Substitutions in a nanobody against a bacterial CRISPR-associated protein

The surface this nanobody covers is a patch of beta strands and neighbouring loops on a bacterial CRISPR-associated protein. It offers an exposed strand edge, a cluster of hydrophobic side chains and a few charged residues. Nothing here is measured: the structures are computer predictions, and each substitution's effect is inferred from how a model rates the interface.

Target sequence, possibly one domain of the protein: MKRHLNTLFVTTQGAYLAKEGETVVVKVEGEVKLTIPVHTLGGIVCFGQVSCSPYLMGFCAEKEVAISFLTETGDFLAKVQGPVSGNVLLRREQYRS

Starting nanobody: QVQLVETGGGSVQAGDSLTLSCAASERNFSDYNVGWYRQVPGKEREPVAALRAYGGRTNYADSVEGRFTISRDNAKNTMYLRMSSLKPEDTAVYYCAARATIIISNNYIYWGQGTQVTVSS

Predicted complex (target, then binder):
């Protein structure tokens, strides 16, 4: 059971999110603006022209920290999340068929 | 915490120009979306002009477009509202505002104390 955790909102156009060890770093124009441990986050929400690395996506998915991408006005674009857990029998049935 | 202080308000005649200044306490003011709002007594604050961090996009209320110009000087941690062709309906208390572009938990807007602009016929 996870604690109540904060959500990171990134609205800076041109921001790039990367993994550094077990942290997310937010870079803008080549400068690190924020470094925060992924384990302190419940989610990441990116607005508009914000990108992130595949390594960050993979790490956040492993740690059950969803990354959502929205337009600048808040309309949903895409979400990166980990695999659905807890249904081992269904997954085994899919592979046996 | 960001503290904002407006200056440059006053009384002028219709058609005059006036420039408002907003000084910020925060050294990384360039990381903030900034803007000007105004409020007439008995009404809610309304947006007047906005200037985004990085990329520099501006937005203006229809009632002021073409007459007002927002700008910022990041080296001085100051933003400006140049108001020209002022009309009596521009009479209001003007507030500067700043919002961080990278936010954890709460989406907070920092407000200045306000400066009165009065435009006489």
């Amino acid at each position: 059971m996870k604690r109540h955790l904060n959500t990171l909102f990134v609205t800076t156009q041109g921001a790039y999110l990367a993994k550094e060890g077990e942290t997310v770093v937010v870079k803008v124009e080549g400068e690190v603006k924020l470094t925060i441990p992924v384990h302190t986050l419940g989610g990441i929400v990116c607005f508009g022209q914000v990108s992130c690395s595949p390594y960050l996506m993979g790490f956040c998915a492993e740690k059950e920290v969803a990354i959502s991408f929205l337009t600048e006005t808040g309309d949903f674009l895409a979400k990166v999340q980990g695999p659905v857990s807890g249904n081992v029998l269904l997954r085994r049935e899919q592979y046996r068929s | 915490q960001v503290q904002l202080v407006e200056t440059g308000g006053g009384s002028v005649q219709a058609g005059d120009s006036l420039t408002l200044s907003c000084a910020a306490s925060e050294r990384n003011f360039s990381d903030y979306n900034v803007g000007w709002y105004r409020q007439v007594p008995g009404k809610e604050r309304e947006p007047v002009a906005a200037l985004r961090a990085y990329g520099g996009r501006t937005n203006y209320a229809d009632s002021v477009e073409g007459r007002f110009t927002i700008s910022r000087d990041n080296a001085k941690n100051t933003m400006y509202l140049r108001m020209s062709s002022l009309k009596p309906e521009d009479t209001a208390v003007y507030y500067c505002a700043a919002r961080a572009t990278i936010i954890i938990s709460n989406n907070y807007i920092y407000w200045g104390q306000g400066t009165q602009v009065t435009v006489s016929s």

Residues are numbered sequentially along each chain, not by an antibody scheme. The binder's CDR3 loop runs along the target from Asn6 to Thr12, while CDR1 and CDR2 reach the surrounding residues. Each trial alters the working design, meaning the best so far, and is compared with it.

Q: Does T101S reduce the binder's predicted affinity for the target?

A: Yes, predicted affinity decreases. The binder's Thr101, in CDR3, hydrogen bonds with target Thr11 and Thr12 and rests against the latter. Serine keeps the hydroxyl but lacks the methyl group, and the variant cannot be placed on the target with confidence. The methyl may supply useful packing or hold the hydroxyl in position. Thr101 stays.

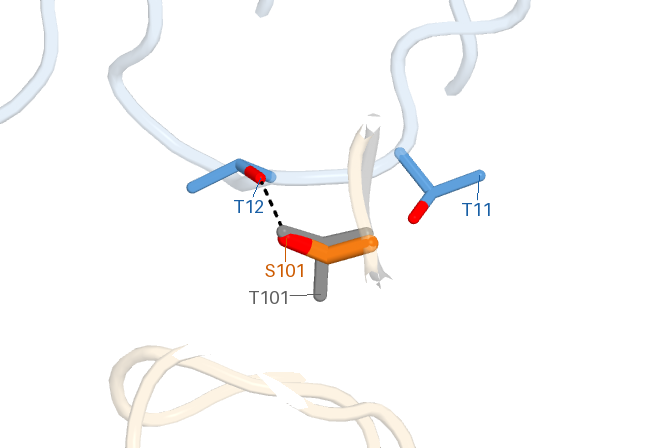
T101S beside target Thr11 and Thr12, with the old side chain in gray, the new one in orange and target residues in blue. These views use one predicted model apiece and draw its polar contacts as dashes; the text follows the consensus of the predictions, so the two can differ.

Q: Is it true that N33K+R57H+I103L would leave binding unaffected?

A: No, binding is predicted to drop. In the working design, the binder's Asn33 in CDR1 only grazes target Thr11, its Arg57 in CDR2 forms a salt bridge with target Glu72, and its Ile103 in CDR3 pairs backbones with target Phe9. The variant has no reliable binding position. Histidine, shorter and mostly neutral, would struggle to keep the salt bridge, but the substitutions cannot be judged separately. None is kept.

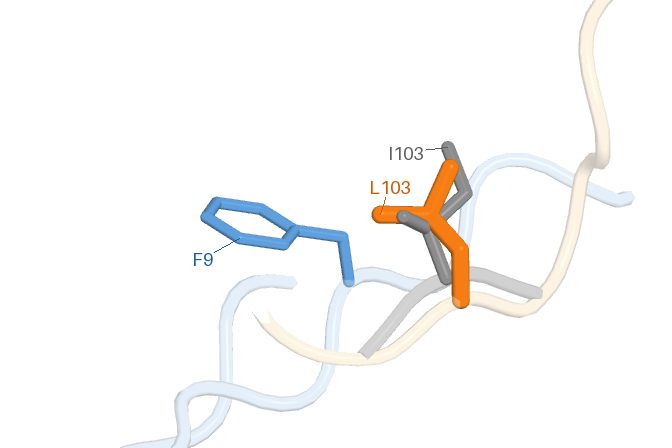
I103L with target Phe9.

Q: What verdict describes the predicted binding consequence of S30R?

A: Improvement. The binder's Ser30, in CDR1, makes no lasting contact with the target. The long, positive arginine reaches target Glu31 and forms a salt bridge. It also comes near the positive target Lys33, but the attraction apparently outweighs that repulsion. S30R enters the working design.

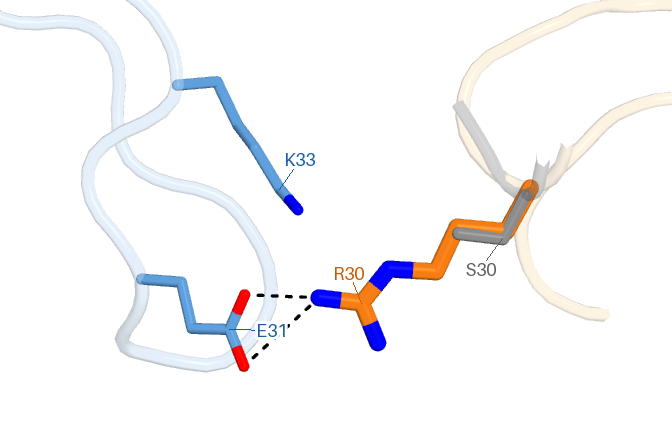
S30R with target Glu31 and Lys33.

Q: Does I104V weaken or strengthen the modelled association with the target?

A: It does neither to any clear extent. The binder's Ile104, in CDR3, nestles against target Asn6, Leu34 and Ile36. The smaller valine keeps Asn6 and Ile36 but loses Leu34, and elsewhere the binder's Arg30 no longer sits near target Lys33. A slightly shorter hydrophobic side chain seems adequate here. With no clear gain, Ile104 stays.

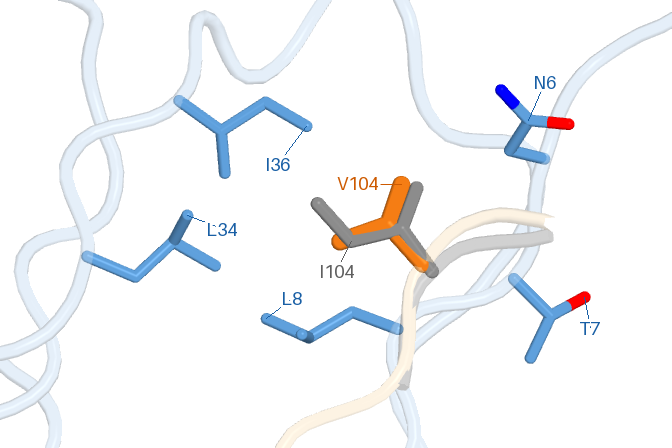
I104V among target Asn6, Thr7, Leu8, Leu34 and Ile36.

Q: Does I104D reduce the binder's predicted affinity?

A: Yes, predicted affinity falls sharply, and the model no longer settles on a bound arrangement. Aspartate puts a negative charge where isoleucine meets target Asn6, Leu34 and Ile36. Shedding water to sit among hydrophobic side chains is costly for a charged group, which would explain why valine is tolerated and aspartate is not. The substitution is dropped.

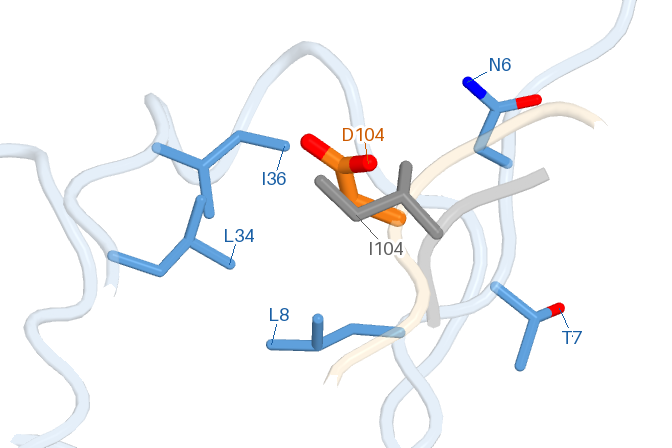
I104D among target Asn6, Thr7, Leu8, Leu34 and Ile36.

Q: Is it true that I103A would leave binding unaffected?

A: Yes, predicted binding is essentially unaffected. The binder's Ile103 holds target Phe9 through backbone hydrogen bonding, which alanine does too. Nearby, the binder's Ser105 recovers bonds to target Asn6 and the Thr7 backbone that were present in the starting design. The isoleucine side chain seems to contribute little, but removing it brings no clear benefit, so the working design is unchanged.

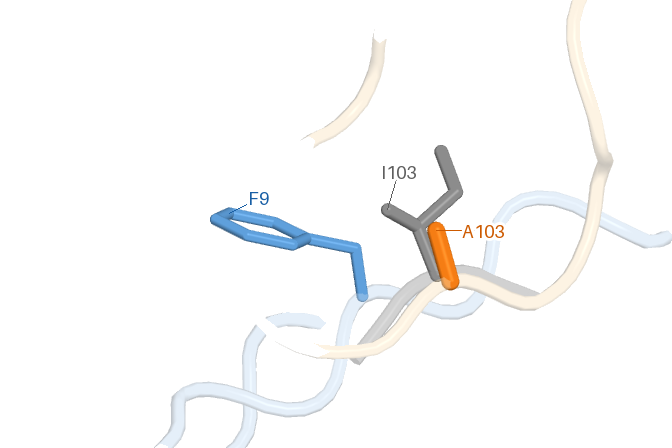
I103A with target Phe9.

Q: What is the predicted binding consequence of I103F?

A: Improvement. Phenylalanine keeps the backbone bond to target Phe9 and also lies against that residue, as isoleucine does not. The binder's Ile102 gains contact with target Val10, and its Ser105 bonds to target Asn6 and Thr7, although its Ile104 loses target Leu34. An aromatic side chain meeting an aromatic partner plausibly helps seat the whole loop. I103F joins S30R in the working design.

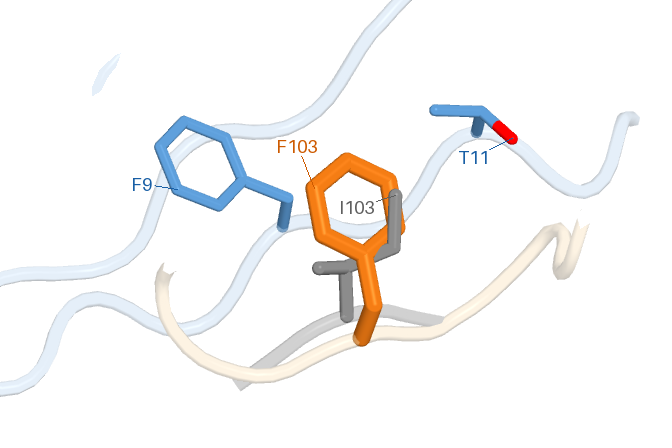
I103F with target Phe9 and Thr11.

Q: Does R52H+I102W+F103L weaken or strengthen the modelled association?

A: It weakens it greatly, leaving no dependable model of the complex. The binder's Arg52, in CDR2, has a salt bridge to target Glu72 that histidine is unlikely to preserve. Its Ile102, in CDR3, fits among target Val10, Val26, Lys33 and Leu34, where tryptophan may be too bulky. Leucine removes the ring that meets target Phe9. Any of these could contribute, and all are discarded.

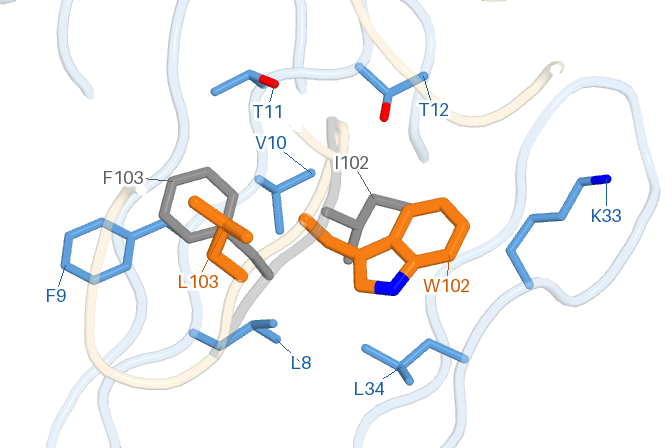
I102W and F103L with target Leu8 through Thr12, Lys33 and Leu34.

Q: Does S105I reduce the binder's predicted affinity?

A: Yes, predicted affinity decreases. The binder's Ser105, in CDR3, hydrogen bonds to target Asn6 and pairs its backbone with target Thr7. Isoleucine makes no persistent contact at all. Its side chain cannot hydrogen bond, and its branched bulk may push the backbone away too. Ser105 is retained.

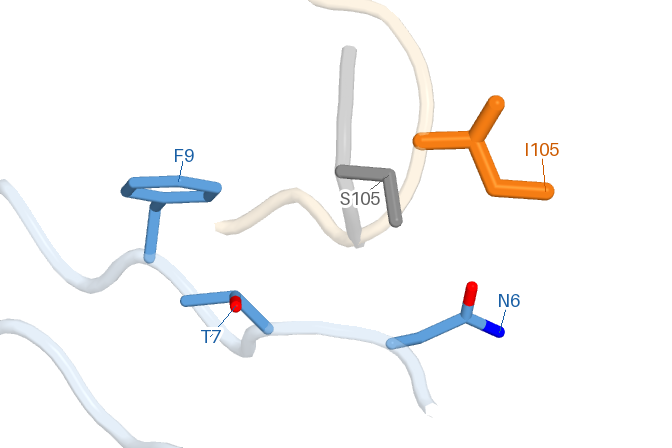
S105I with target Asn6, Thr7 and Phe9.

Q: Is it true that Y54L would leave binding unaffected?

A: No, predicted binding drops steeply. The binder's Tyr54, in CDR2, lies against target Thr12, Val28 and Glu29. Leucine merely brushes these and Gln13, and the binder's Thr101 also loses its packing against target Thr12. The broad tyrosine ring seems to cover a surface that leucine cannot, perhaps supporting CDR3 as it does so. Tyr54 stays.

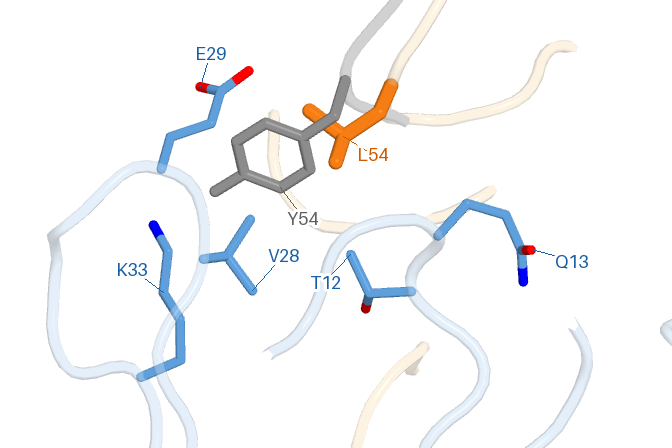
Y54L with target Thr12, Gln13, Val28, Glu29 and Lys33.

Q: Which verdict sums up the predicted binding consequence of F103L?

A: Decline, and a large one. Like phenylalanine, leucine bonds to the backbone of target Phe9 and touches that residue closely. The visible loss is next door, where the binder's Ile102 no longer meets target Val10. A flat ring may position the loop better, but the contacts do not explain so large a fall. The working design keeps Phe103.

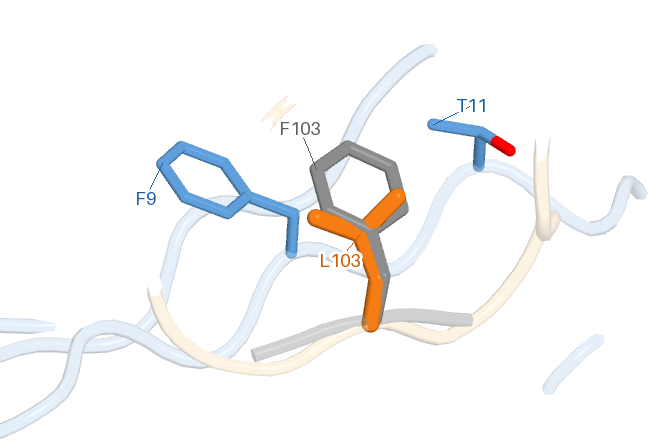
F103L with target Phe9 and Thr11.

Q: Does Y54H+I102K+F103I weaken or strengthen the modelled association?

A: It weakens it severely, and the binder's placement becomes uncertain. Histidine offers a smaller ring to target Thr12, Val28 and Glu29. Lysine brings a charge into the largely hydrophobic site around target Val10, Val26 and Leu34. Isoleucine takes away the ring facing target Phe9. Their separate effects are unknown from this trial, and none is carried forward.

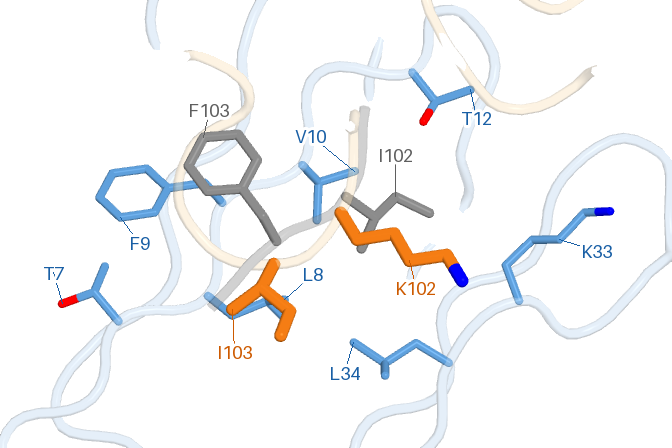
I102K and F103I, laid onto the working design's pose, with target Thr7 through Val10, Thr12, Lys33 and Leu34.

Q: Does G55S+F103Y+S105N reduce the binder's predicted affinity?

A: No, predicted affinity increases. The binder's position 55, in CDR2, has no regular target contact as either glycine or serine. Tyr103 keeps the backbone bond and packing that phenylalanine has with target Phe9. Asn105 preserves serine's bonds to target Asn6 and Thr7, while adding close contact with Asn6 and a further bond to the Thr7 backbone. Its longer amide side chain is a plausible source of the gain, but no trial isolates it. All three enter the working design.

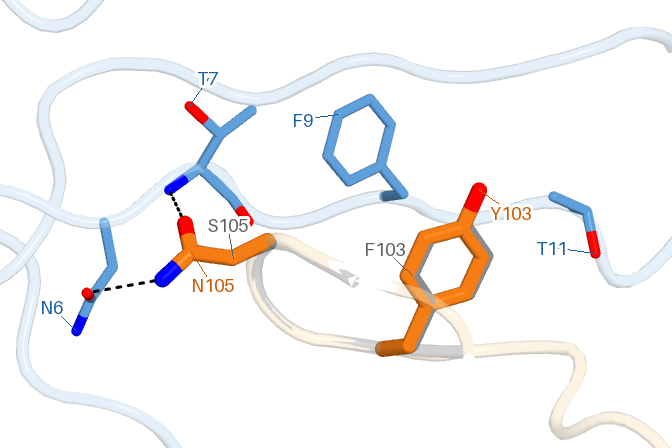
S105N and F103Y with target Asn6, Thr7, Phe9 and Thr11.

Q: Is it true that I102K would leave binding unaffected?

A: No, predicted binding drops heavily, and no convincing bound position emerges. The binder's Ile102 is surrounded by target Val10, Val26, Leu34 and Lys33. A lysine there would probably bury its charge among hydrophobic groups, close to another positive residue. This time it is the only change, so it is enough by itself to upset the modelled interface. Ile102 stays.

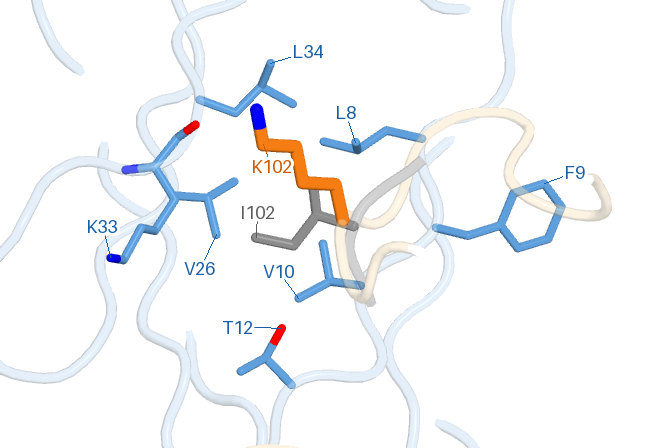
I102K, laid onto the working design's pose, with target Leu8, Phe9, Val10, Thr12, Val26, Lys33 and Leu34.

Q: What is the predicted binding consequence of N105I?

A: Decline, by a wide margin. The binder's Asn105 has side-chain and backbone hydrogen bonds with target Asn6 and Thr7, whereas isoleucine keeps no stable hold on either. This echoes S105I and suggests that this end of the strand suits a compact polar partner. Asn105 is retained.

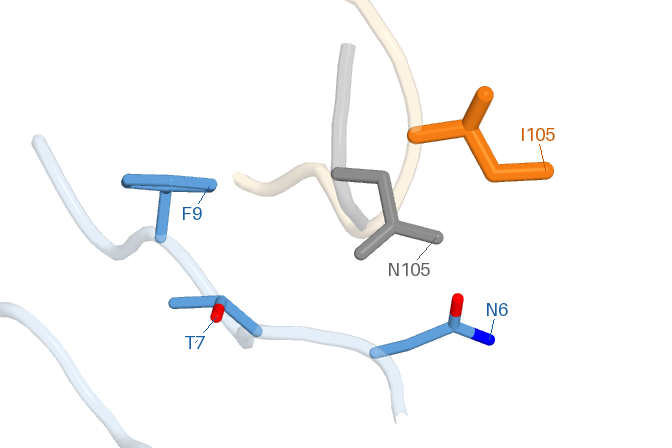
N105I with target Asn6, Thr7 and Phe9.

Q: Does Y54V+Y103V+N105L weaken or strengthen the modelled association?

A: It weakens it greatly, and the model cannot place the binder reliably. Valines replace the ring covering target Thr12, Val28 and Glu29 and the ring against target Phe9, while leucine removes the amide that bonds with target Asn6 and Thr7. Each change resembles an earlier unfavorable one, though their shares cannot be separated. None is kept.

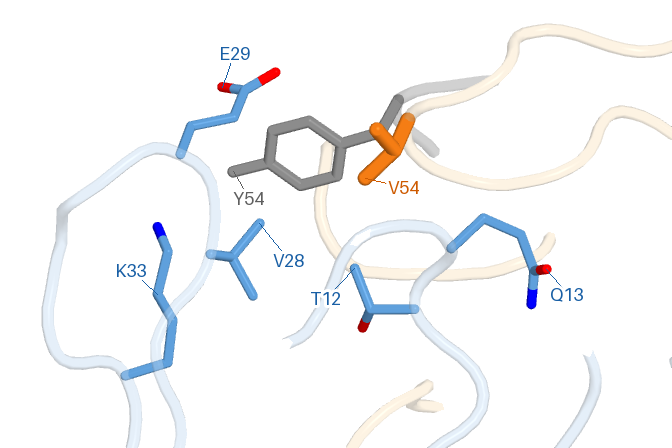
Y54V with target Thr12, Gln13, Val28, Glu29 and Lys33.

The best design overall is S30R+G55S+I103Y+S105N. Its modelled interface is confident, and it is predicted to bind far better than the starting nanobody.

Final sequence: QVQLVETGGGSVQAGDSLTLSCAASERNFRDYNVGWYRQVPGKEREPVAALRAYSGRTNYADSVEGRFTISRDNAKNTMYLRMSSLKPEDTAVYYCAARATIYINNNYIYWGQGTQVTVSS

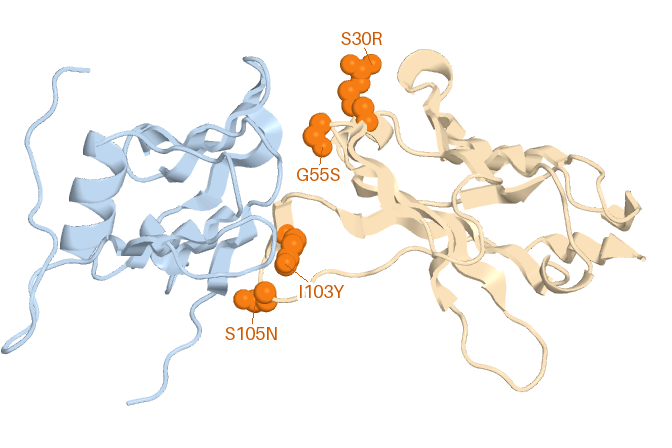
The whole final complex, with the target in pale blue, the binder in pale orange and side chains that differ from the start as orange spheres.

The predictions favor a CDR3 that pairs its backbone with target Thr7, Phe9 and Thr11, with a particular kind of side chain at each step. Binder position 101 prefers threonine to serine beside target Thr12. Position 102 suits isoleucine among target Val10, Val26, Lys33 and Leu34. Position 103 does best with an aromatic ring against target Phe9. Position 104 takes isoleucine or valine near target Ile36, with isoleucine also meeting target Asn6 and Leu8 in the final model. Position 105 favors a polar residue, asparagine or serine, that can hydrogen bond with target Asn6 and Thr7.

Outside CDR3, the predictions favor the binder's Tyr54 over target Thr12, Val28 and Glu29. Salt bridges persist from the binder's Arg52 and Arg57 to target Glu72 and from its Asp31 to target Lys33, though none is tested alone. Arginine at binder position 30 helps when introduced, but its bridge to target Glu31 is not among the final model's main contacts. The changes to avoid, on these predictions, are lysine at 102, aspartate at 104, leucine in place of the ring at 54 or 103, and a branched hydrophobic side chain at 105.